Changing a nanobody at its interface with MazG

The nanobody covered a mostly helical surface of its target, a protein containing the putative catalytic core domain of the NTP pyrophosphohydrolase MazG. Small alanines lay there among aromatic side chains and acidic glutamates. All structures and binding effects described here were computed with a model, not measured.

Target sequence: MKEFDKNYKLLDEMYQDDYYPAFLVDKVKDELQKVIDLLESGETDIEVVQETLDEAVCGINDLQEEFDENDSEIETVARECIAANVAYILEWFNIPIDTEEAIRERDW

Starting nanobody: QVQLQESGGGLEQPGGSLRLSCATSGVKSGIFRMGWYRQAPGKQRELVATFPVPGGEEYADFVEGRFTISRDNAKNTVYLQMNGLRPEDTAVYYCHAKILSFRAAGFVDYWGQGTQVTVSS

Backbone model:
Amino acid sequence: MKEFDKNYKLLDEMYQDDYYPAFLVDKVKDELQKVIDLLESGETDIEVVQETLDEAVCGINDLQEEFDENDSEIETVARECIAANVAYILEWFNIPIDTEEAIRERDW
Amino acid sequence: QVQLQESGGGLEQPGGSLRLSCATSGVKSGIFRMGWYRQAPGKQRELVATFPVPGGEEYADFVEGRFTISRDNAKNTVYLQMNGLRPEDTAVYYCHAKILSFRAAGFVDYWGQGTQVTVSS
Repeated sequence: MKEFDKNYKLLDEMYQDDYYPAFLVDKVKDELQKVIDLLESGETDIEVVQETLDEAVCGINDLQEEFDENDSEIETVARECIAANVAYILEWFNIPIDTEEAIRERDW
Repeated sequence: QVQLQESGGGLEQPGGSLRLSCATSGVKSGIFRMGWYRQAPGKQRELVATFPVPGGEEYADFVEGRFTISRDNAKNTVYLQMNGLRPEDTAVYYCHAKILSFRAAGFVDYWGQGTQVTVSS
């Protein structure tokens, strides 16, 4: 029933920093989009939402080598940006998962 | 530093109008919600109006269509147009913002200093 905020620019801080190749930021965004797509479908089961978060975060984990190969890295600035964007998504849909729990599967 | 600057309060007669403004500066990330609360002497702070996410204005029941909240997207400024003022609207009006903080990896609430609105009886 709810659509995600059409005015919010996902991962804008990473897109604005040329340290992060845009095509890789696109892949991070695609992982977060999986969570958005689930929530837009009306899913509210916290366990299902957490499973989708875990899958998205694992997908982001898998991108770390590609960042390295392109003279970049998922480091503190990127981690904070991704975590804040997850927090924004969850708050928009009123999902009561703490951000640290939401990204519990990260290895970045 | 994040700052909320309120303006537009003052003294008015019943039936009069005031326009409150709240500008946010020092924000490095997205503003999720902005709005107005008020606190009359001896009472608890109460919601007046907000721009909530997702996308609509919300008003407290006591507003009864008299106040209109609006937003200048370019300036991160929220306005409260107050018409049909009544003595019971006398209060300190506070600006509120819920702002995304990357350092906190989440949201932080900020409050202004307050602006006095007085409606003579």

Residues are numbered sequentially along each chain, not by an antibody scheme. At the start, F32 in the nanobody's CDR1 loop rested against target Y88, E91 and W92. In CDR2, V53 and P54 met target W92, and P54 also reached target K2. In CDR3, K98 formed a salt bridge with target E91, L100 covered target A84, F102 lay across target E13, E80, C81 and A84, and F107 leaned on target Y88 and E91. Each design was built on and compared with the best so far, called the reference.

F32N, in CDR1, reduced predicted binding. The phenylalanine had rested against target Y88, E91 and W92, and with asparagine the nanobody could not be placed reliably. A small polar amide was probably a poor substitute for a ring among aromatic neighbours.

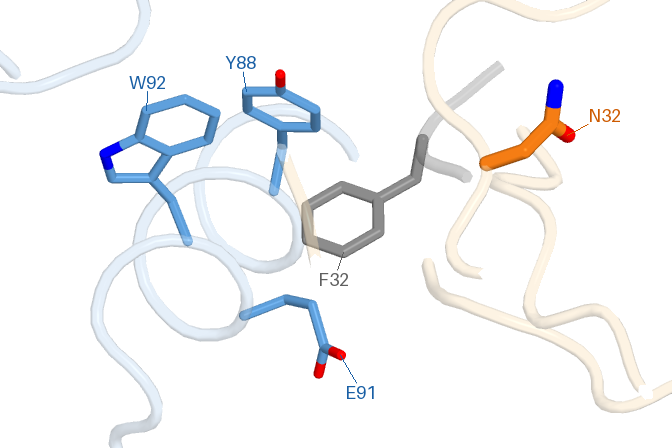
F32N is shown near target Y88, E91 and W92, with the old side chain gray, the new one orange and target residues blue. In every panel, a dashed line is a polar contact in that particular model; some don't hold up in repeat predictions, and the text doesn't count them.

P52S, in CDR2, gave a large predicted gain and became the reference. Neither residue made a lasting target contact, but binder R33 gained a salt bridge to target E91, and binder A105 settled against target E80. Removing the rigid proline may have let the loops seat differently.

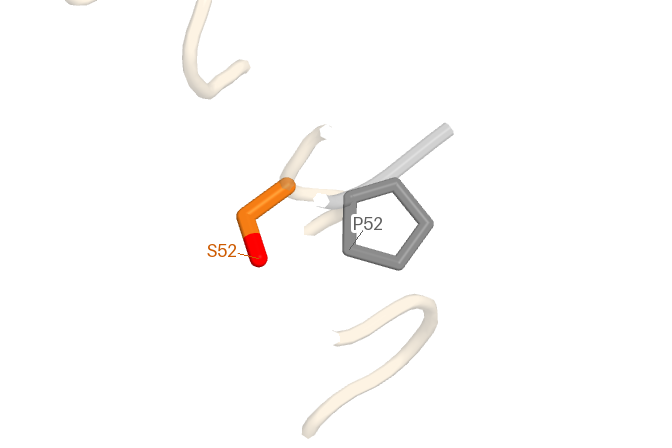
P52S is shown with no target residue close enough to draw.

With P54A, also in CDR2, predicted affinity rose, and the change was kept. Alanine preserved the proline's contact with target W92 and added a backbone hydrogen bond to target K2. A less constrained backbone plausibly made that bond possible.

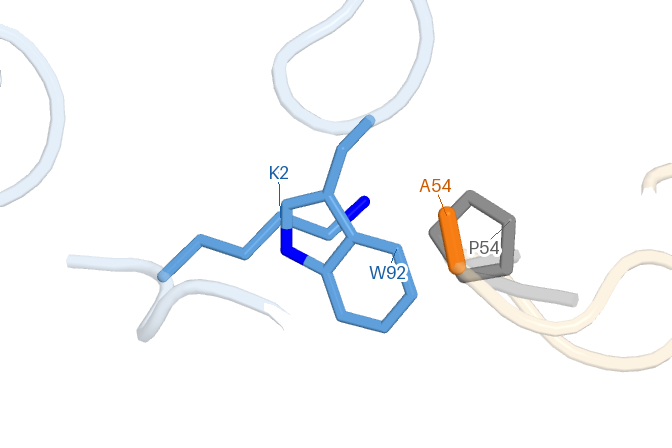
P54A is shown beside target K2 and W92.

A105N+G106R, in CDR3, was strongly disfavored by the calculation. Binder A105 had sat against target E80, while G106 grazed target A84 and A87. The new design had no dependable binding arrangement. Larger side chains may have crowded the helix, though neither change was tested alone.

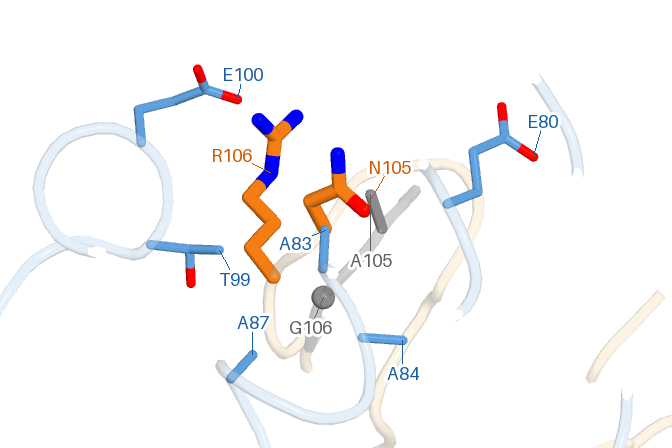
A105N+G106R is shown with target residues including E80, A83, A84 and A87.

G55Q+F102N, spanning CDR2 and CDR3, improved predicted binding, and both changes were carried forward. Binder F102 had by then lain against target E13 and A84, whereas asparagine hydrogen-bonded to E13. Binder R103 also gained a salt bridge to target E80. Position 55 stayed peripheral, brushing target W92 as well as K2. Polar partners seemed to suit the acidic patch, but the gain could not be assigned to either change.

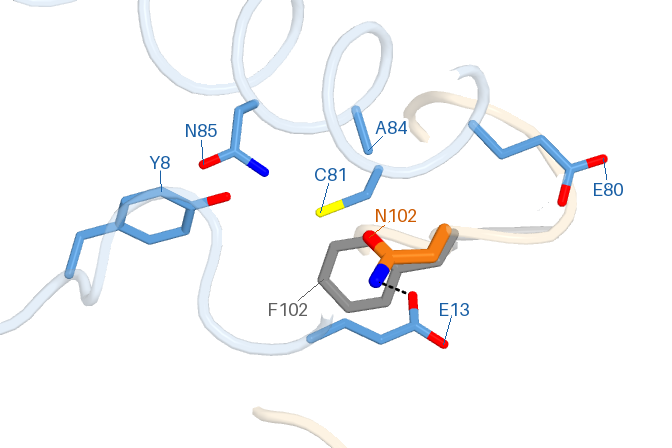
F102N is shown among target Y8, E13, E80, C81, A84 and N85.

L100F, in CDR3, caused a large predicted loss. Like leucine, phenylalanine contacted target Y8, A84 and Y88. However, the salt bridges from binder K98 to target E91 and from binder R103 to target E80 disappeared, as did the hydrogen bond from binder N102 to target E13. The bulkier ring may have displaced the rest of the loop.

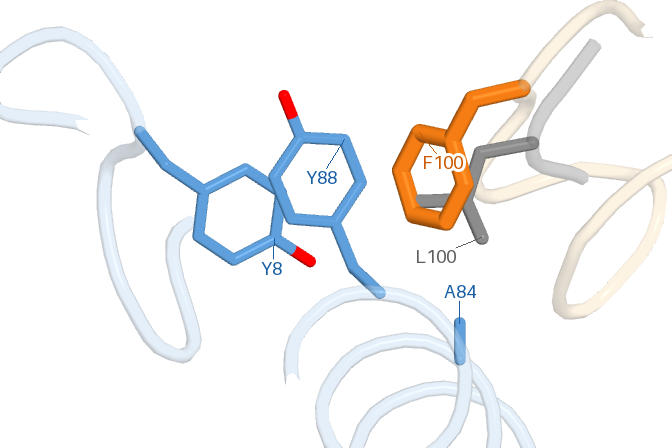
L100F is shown with target Y8, A84 and Y88.

Predicted affinity fell sharply with L100Y. Leucine's fit against target Y8, A84 and Y88 gave way to an uncertain placement of the nanobody, again suggesting that this site accommodated an aromatic ring poorly.

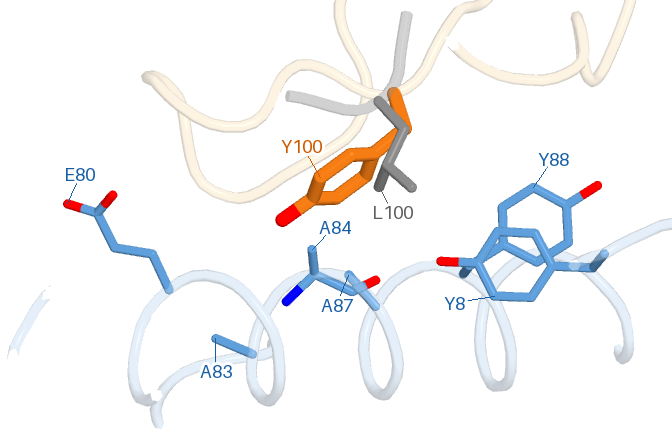
L100Y is shown with target residues including Y8, A84 and Y88.

S101T, in CDR3, greatly reduced predicted binding. Serine had only skimmed target A84, and the threonine design yielded no trustworthy complex. So slight a contact did not explain the loss, although threonine's branching near the backbone might have disturbed the loop.

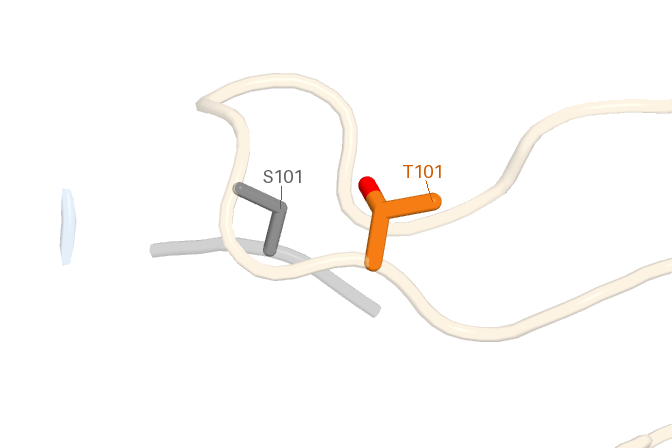
S101T is shown with no target residue within drawing range.

S101D was favored by the calculation and entered the reference. Aspartate skimmed target A84 just as serine had, but binder N102 now nestled against target E13, and binder R103 gained a hydrogen bond to the backbone of target V77. The benefit appeared indirect, perhaps arising from loop shape. One failed substitution had not ruled out this position.

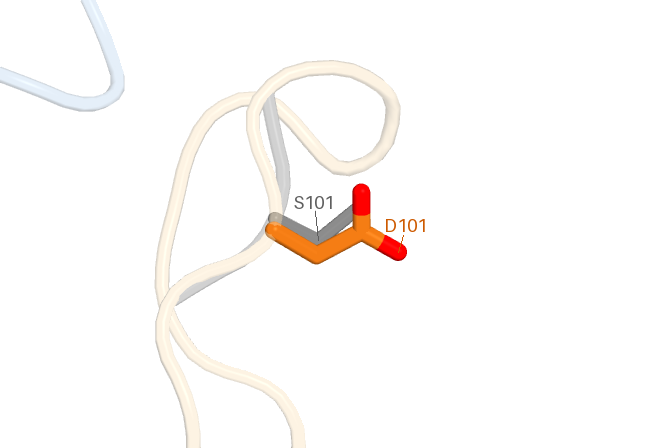
S101D is shown without target residues, none being near enough to draw.

F32L, in CDR1, brought a large predicted loss. Leucine kept the contacts with target Y88 and E91 but no longer reached W92, and binder K98 lost its packing against target E91. Hydrophobic character alone seemed insufficient here.

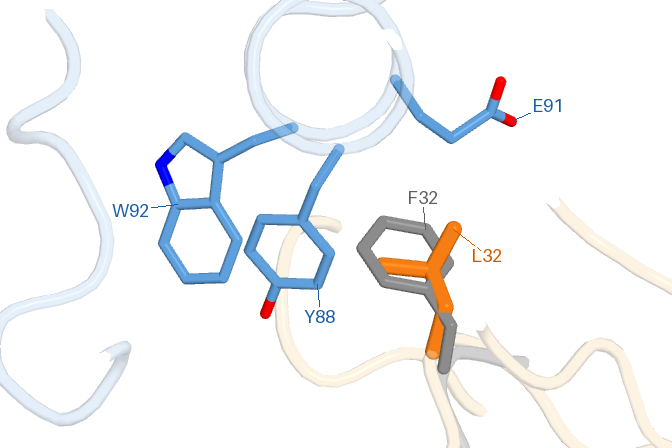
F32L is shown beside target Y88, E91 and W92.

With A54W+R103M, in CDR2 and CDR3, predicted affinity fell steeply. Binder A54 had contacted target W92 and hydrogen-bonded to K2, while binder R103 had formed salt bridges with target E13 and E80 and bonded to the backbone of V77. No reliable arrangement emerged afterwards. Methionine cannot form salt bridges and tryptophan needs far more room than alanine, so either change could have been responsible.

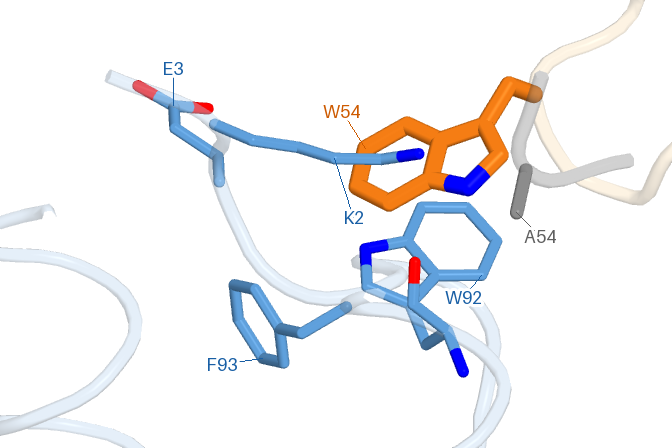
A54W is overlaid on the earlier design's pose, near target K2, E3, W92 and F93.

The calculation strongly disfavored L100G, in CDR3. Glycine removed the side chain that had met target Y8, A84 and Y88, and the nanobody's position became uncertain. Together with the aromatic replacements, this suggested a space that needed filling by something of leucine's size and shape.

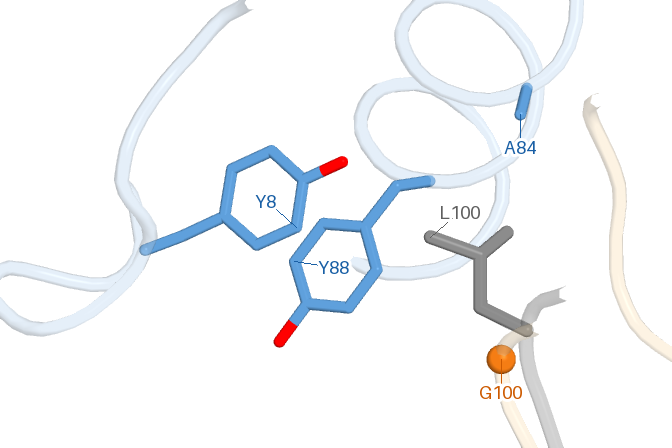
L100G is overlaid on the earlier design's pose, near target Y8, A84 and Y88.

N102F+R103P, in CDR3, left predicted binding greatly reduced. Phenylalanine touched target C81 and A84 in place of asparagine's hydrogen bond to E13. Proline hardly reached target E80 and lacked arginine's salt bridges and bond to target V77, while binder A105 also lost contact with E80. Since phenylalanine had been tolerated at 102 earlier, the proline was a plausible cause, but it was not tested alone.

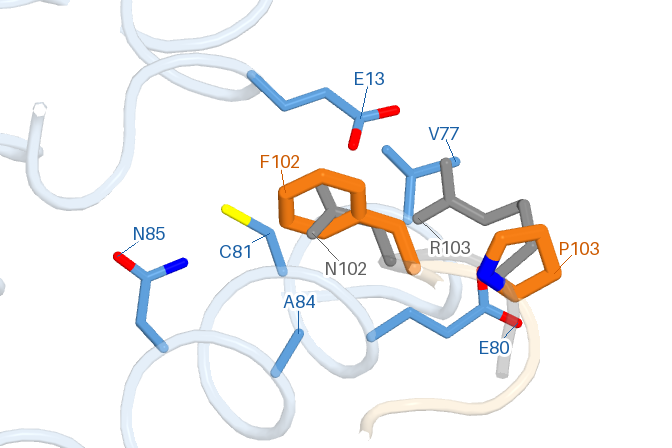
N102F+R103P is shown with target E13, V77, E80, C81, A84 and N85.

V53N+A105K, in CDR2 and CDR3, produced a large predicted loss. Asparagine still met target W92, as valine had, and lysine added target A83 to alanine's contact with E80. Binder N102 shifted its packing from target E13 to A84, and binder R103 lost its hydrogen bond to target V77. The lysine may have nudged CDR3, or the amide may have suited tryptophan less well than valine did.

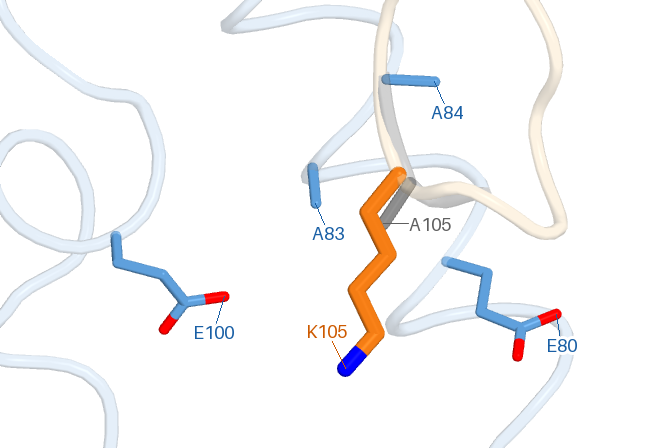
A105K is shown near target E80, A83, A84 and E100.

For F32I, in CDR1, predicted affinity fell a long way. Isoleucine contacted target Y88, E91 and W92 just as phenylalanine had, so the contacts did not explain the result. A flat ring may have matched these neighbours better than a branched chain.

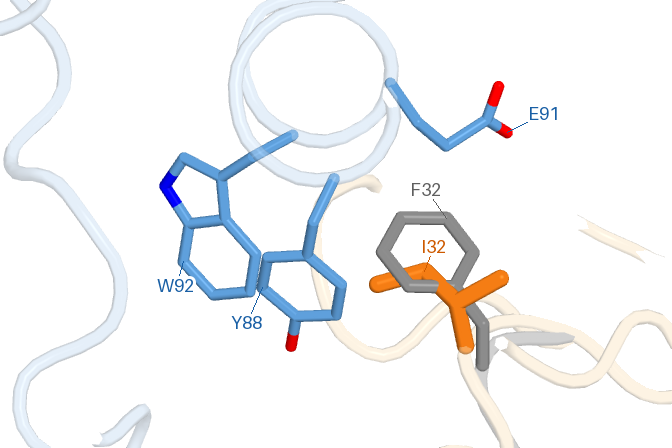
F32I is shown with target Y88, E91 and W92.

A54W+F107Y, in CDR2 and CDR3, was heavily disfavored by the calculation. Binder A54 had adjoined target K2 and W92, and binder F107 had leaned on target A87, Y88 and E91. The new complex was too uncertain to interpret. Both designs containing A54W fared badly, hinting at crowding, though the added hydroxyl at 107 could also have mattered.

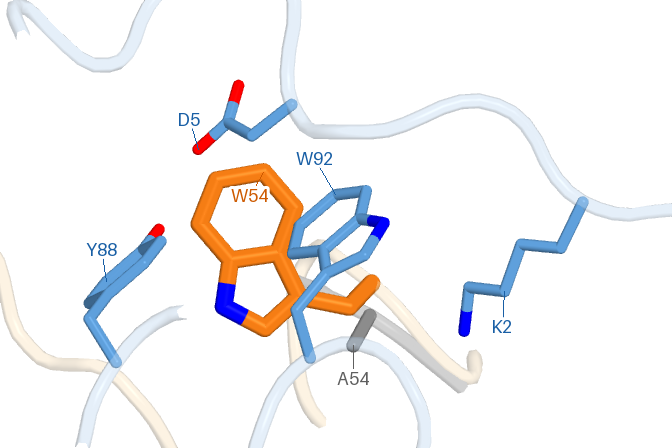
A54W is overlaid on the earlier design's pose, beside target K2, D5, Y88 and W92.

F32L+G106L, in CDR1 and CDR3, sharply reduced predicted binding. Binder F32 had engaged target Y88, E91 and W92, and G106 had grazed target A84 and A87, but this design found no convincing placement. F32L had already been costly alone, so the effect of G106L remained unknown.

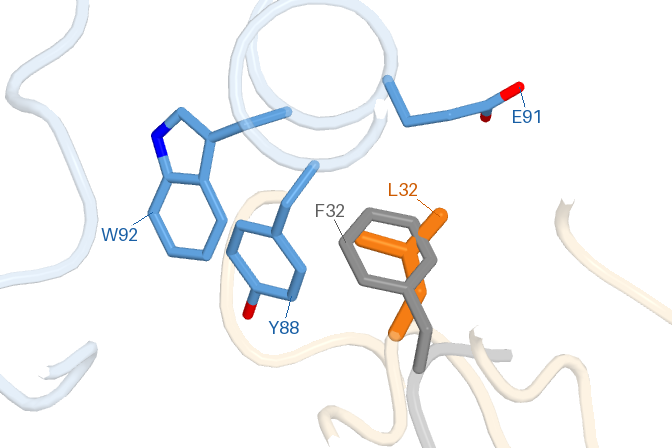
F32L is shown next to target Y88, E91 and W92.

The best design overall was P52S+P54A+G55Q+S101D+F102N, a large predicted gain over the start. Its interface was modelled with confidence and included a hydrogen bond from binder Q55 to the backbone of target W92.

Final nanobody: QVQLQESGGGLEQPGGSLRLSCATSGVKSGIFRMGWYRQAPGKQRELVATFSVAQGEEYADFVEGRFTISRDNAKNTVYLQMNGLRPEDTAVYYCHAKILDNRAAGFVDYWGQGTQVTVSS

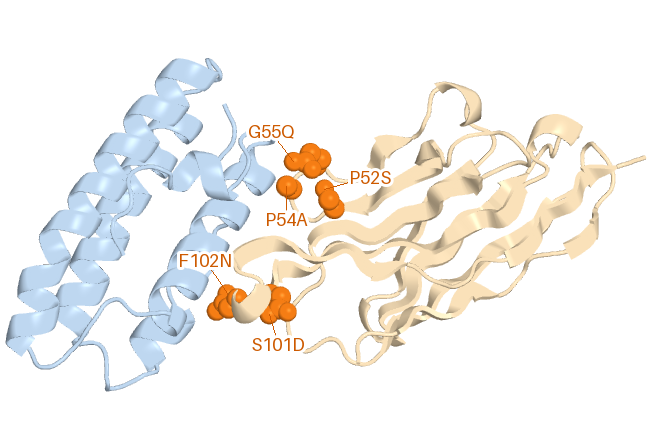
The whole final complex is shown with the target pale blue, the binder pale orange and side chains that differ from the start as orange spheres.

The predictions favored a binder with closely fitted hydrophobic side chains over the target's aromatic region. That meant phenylalanine at 32 against target Y88, E91 and W92, and leucine at 100 against target Y8, A84 and Y88. Binder V53 and F107 added packing, although neither was changed alone. Over the glutamates, the favored design placed positive or hydrogen-bonding groups: binder R33 and K98 at target E91, N102 at target E13, and R103 at target E13 and E80. Serine at 52, alanine at 54 and aspartate at 101 were also preferred, probably in part for how they positioned the loops.

The calculation disfavored giving up the ring at binder position 32, placing an aromatic residue or glycine at 100, and using threonine at 101. Less certainly, because those changes came in pairs, it argued against tryptophan at 54, larger side chains at 105 and 106, and the loss of arginine at 103.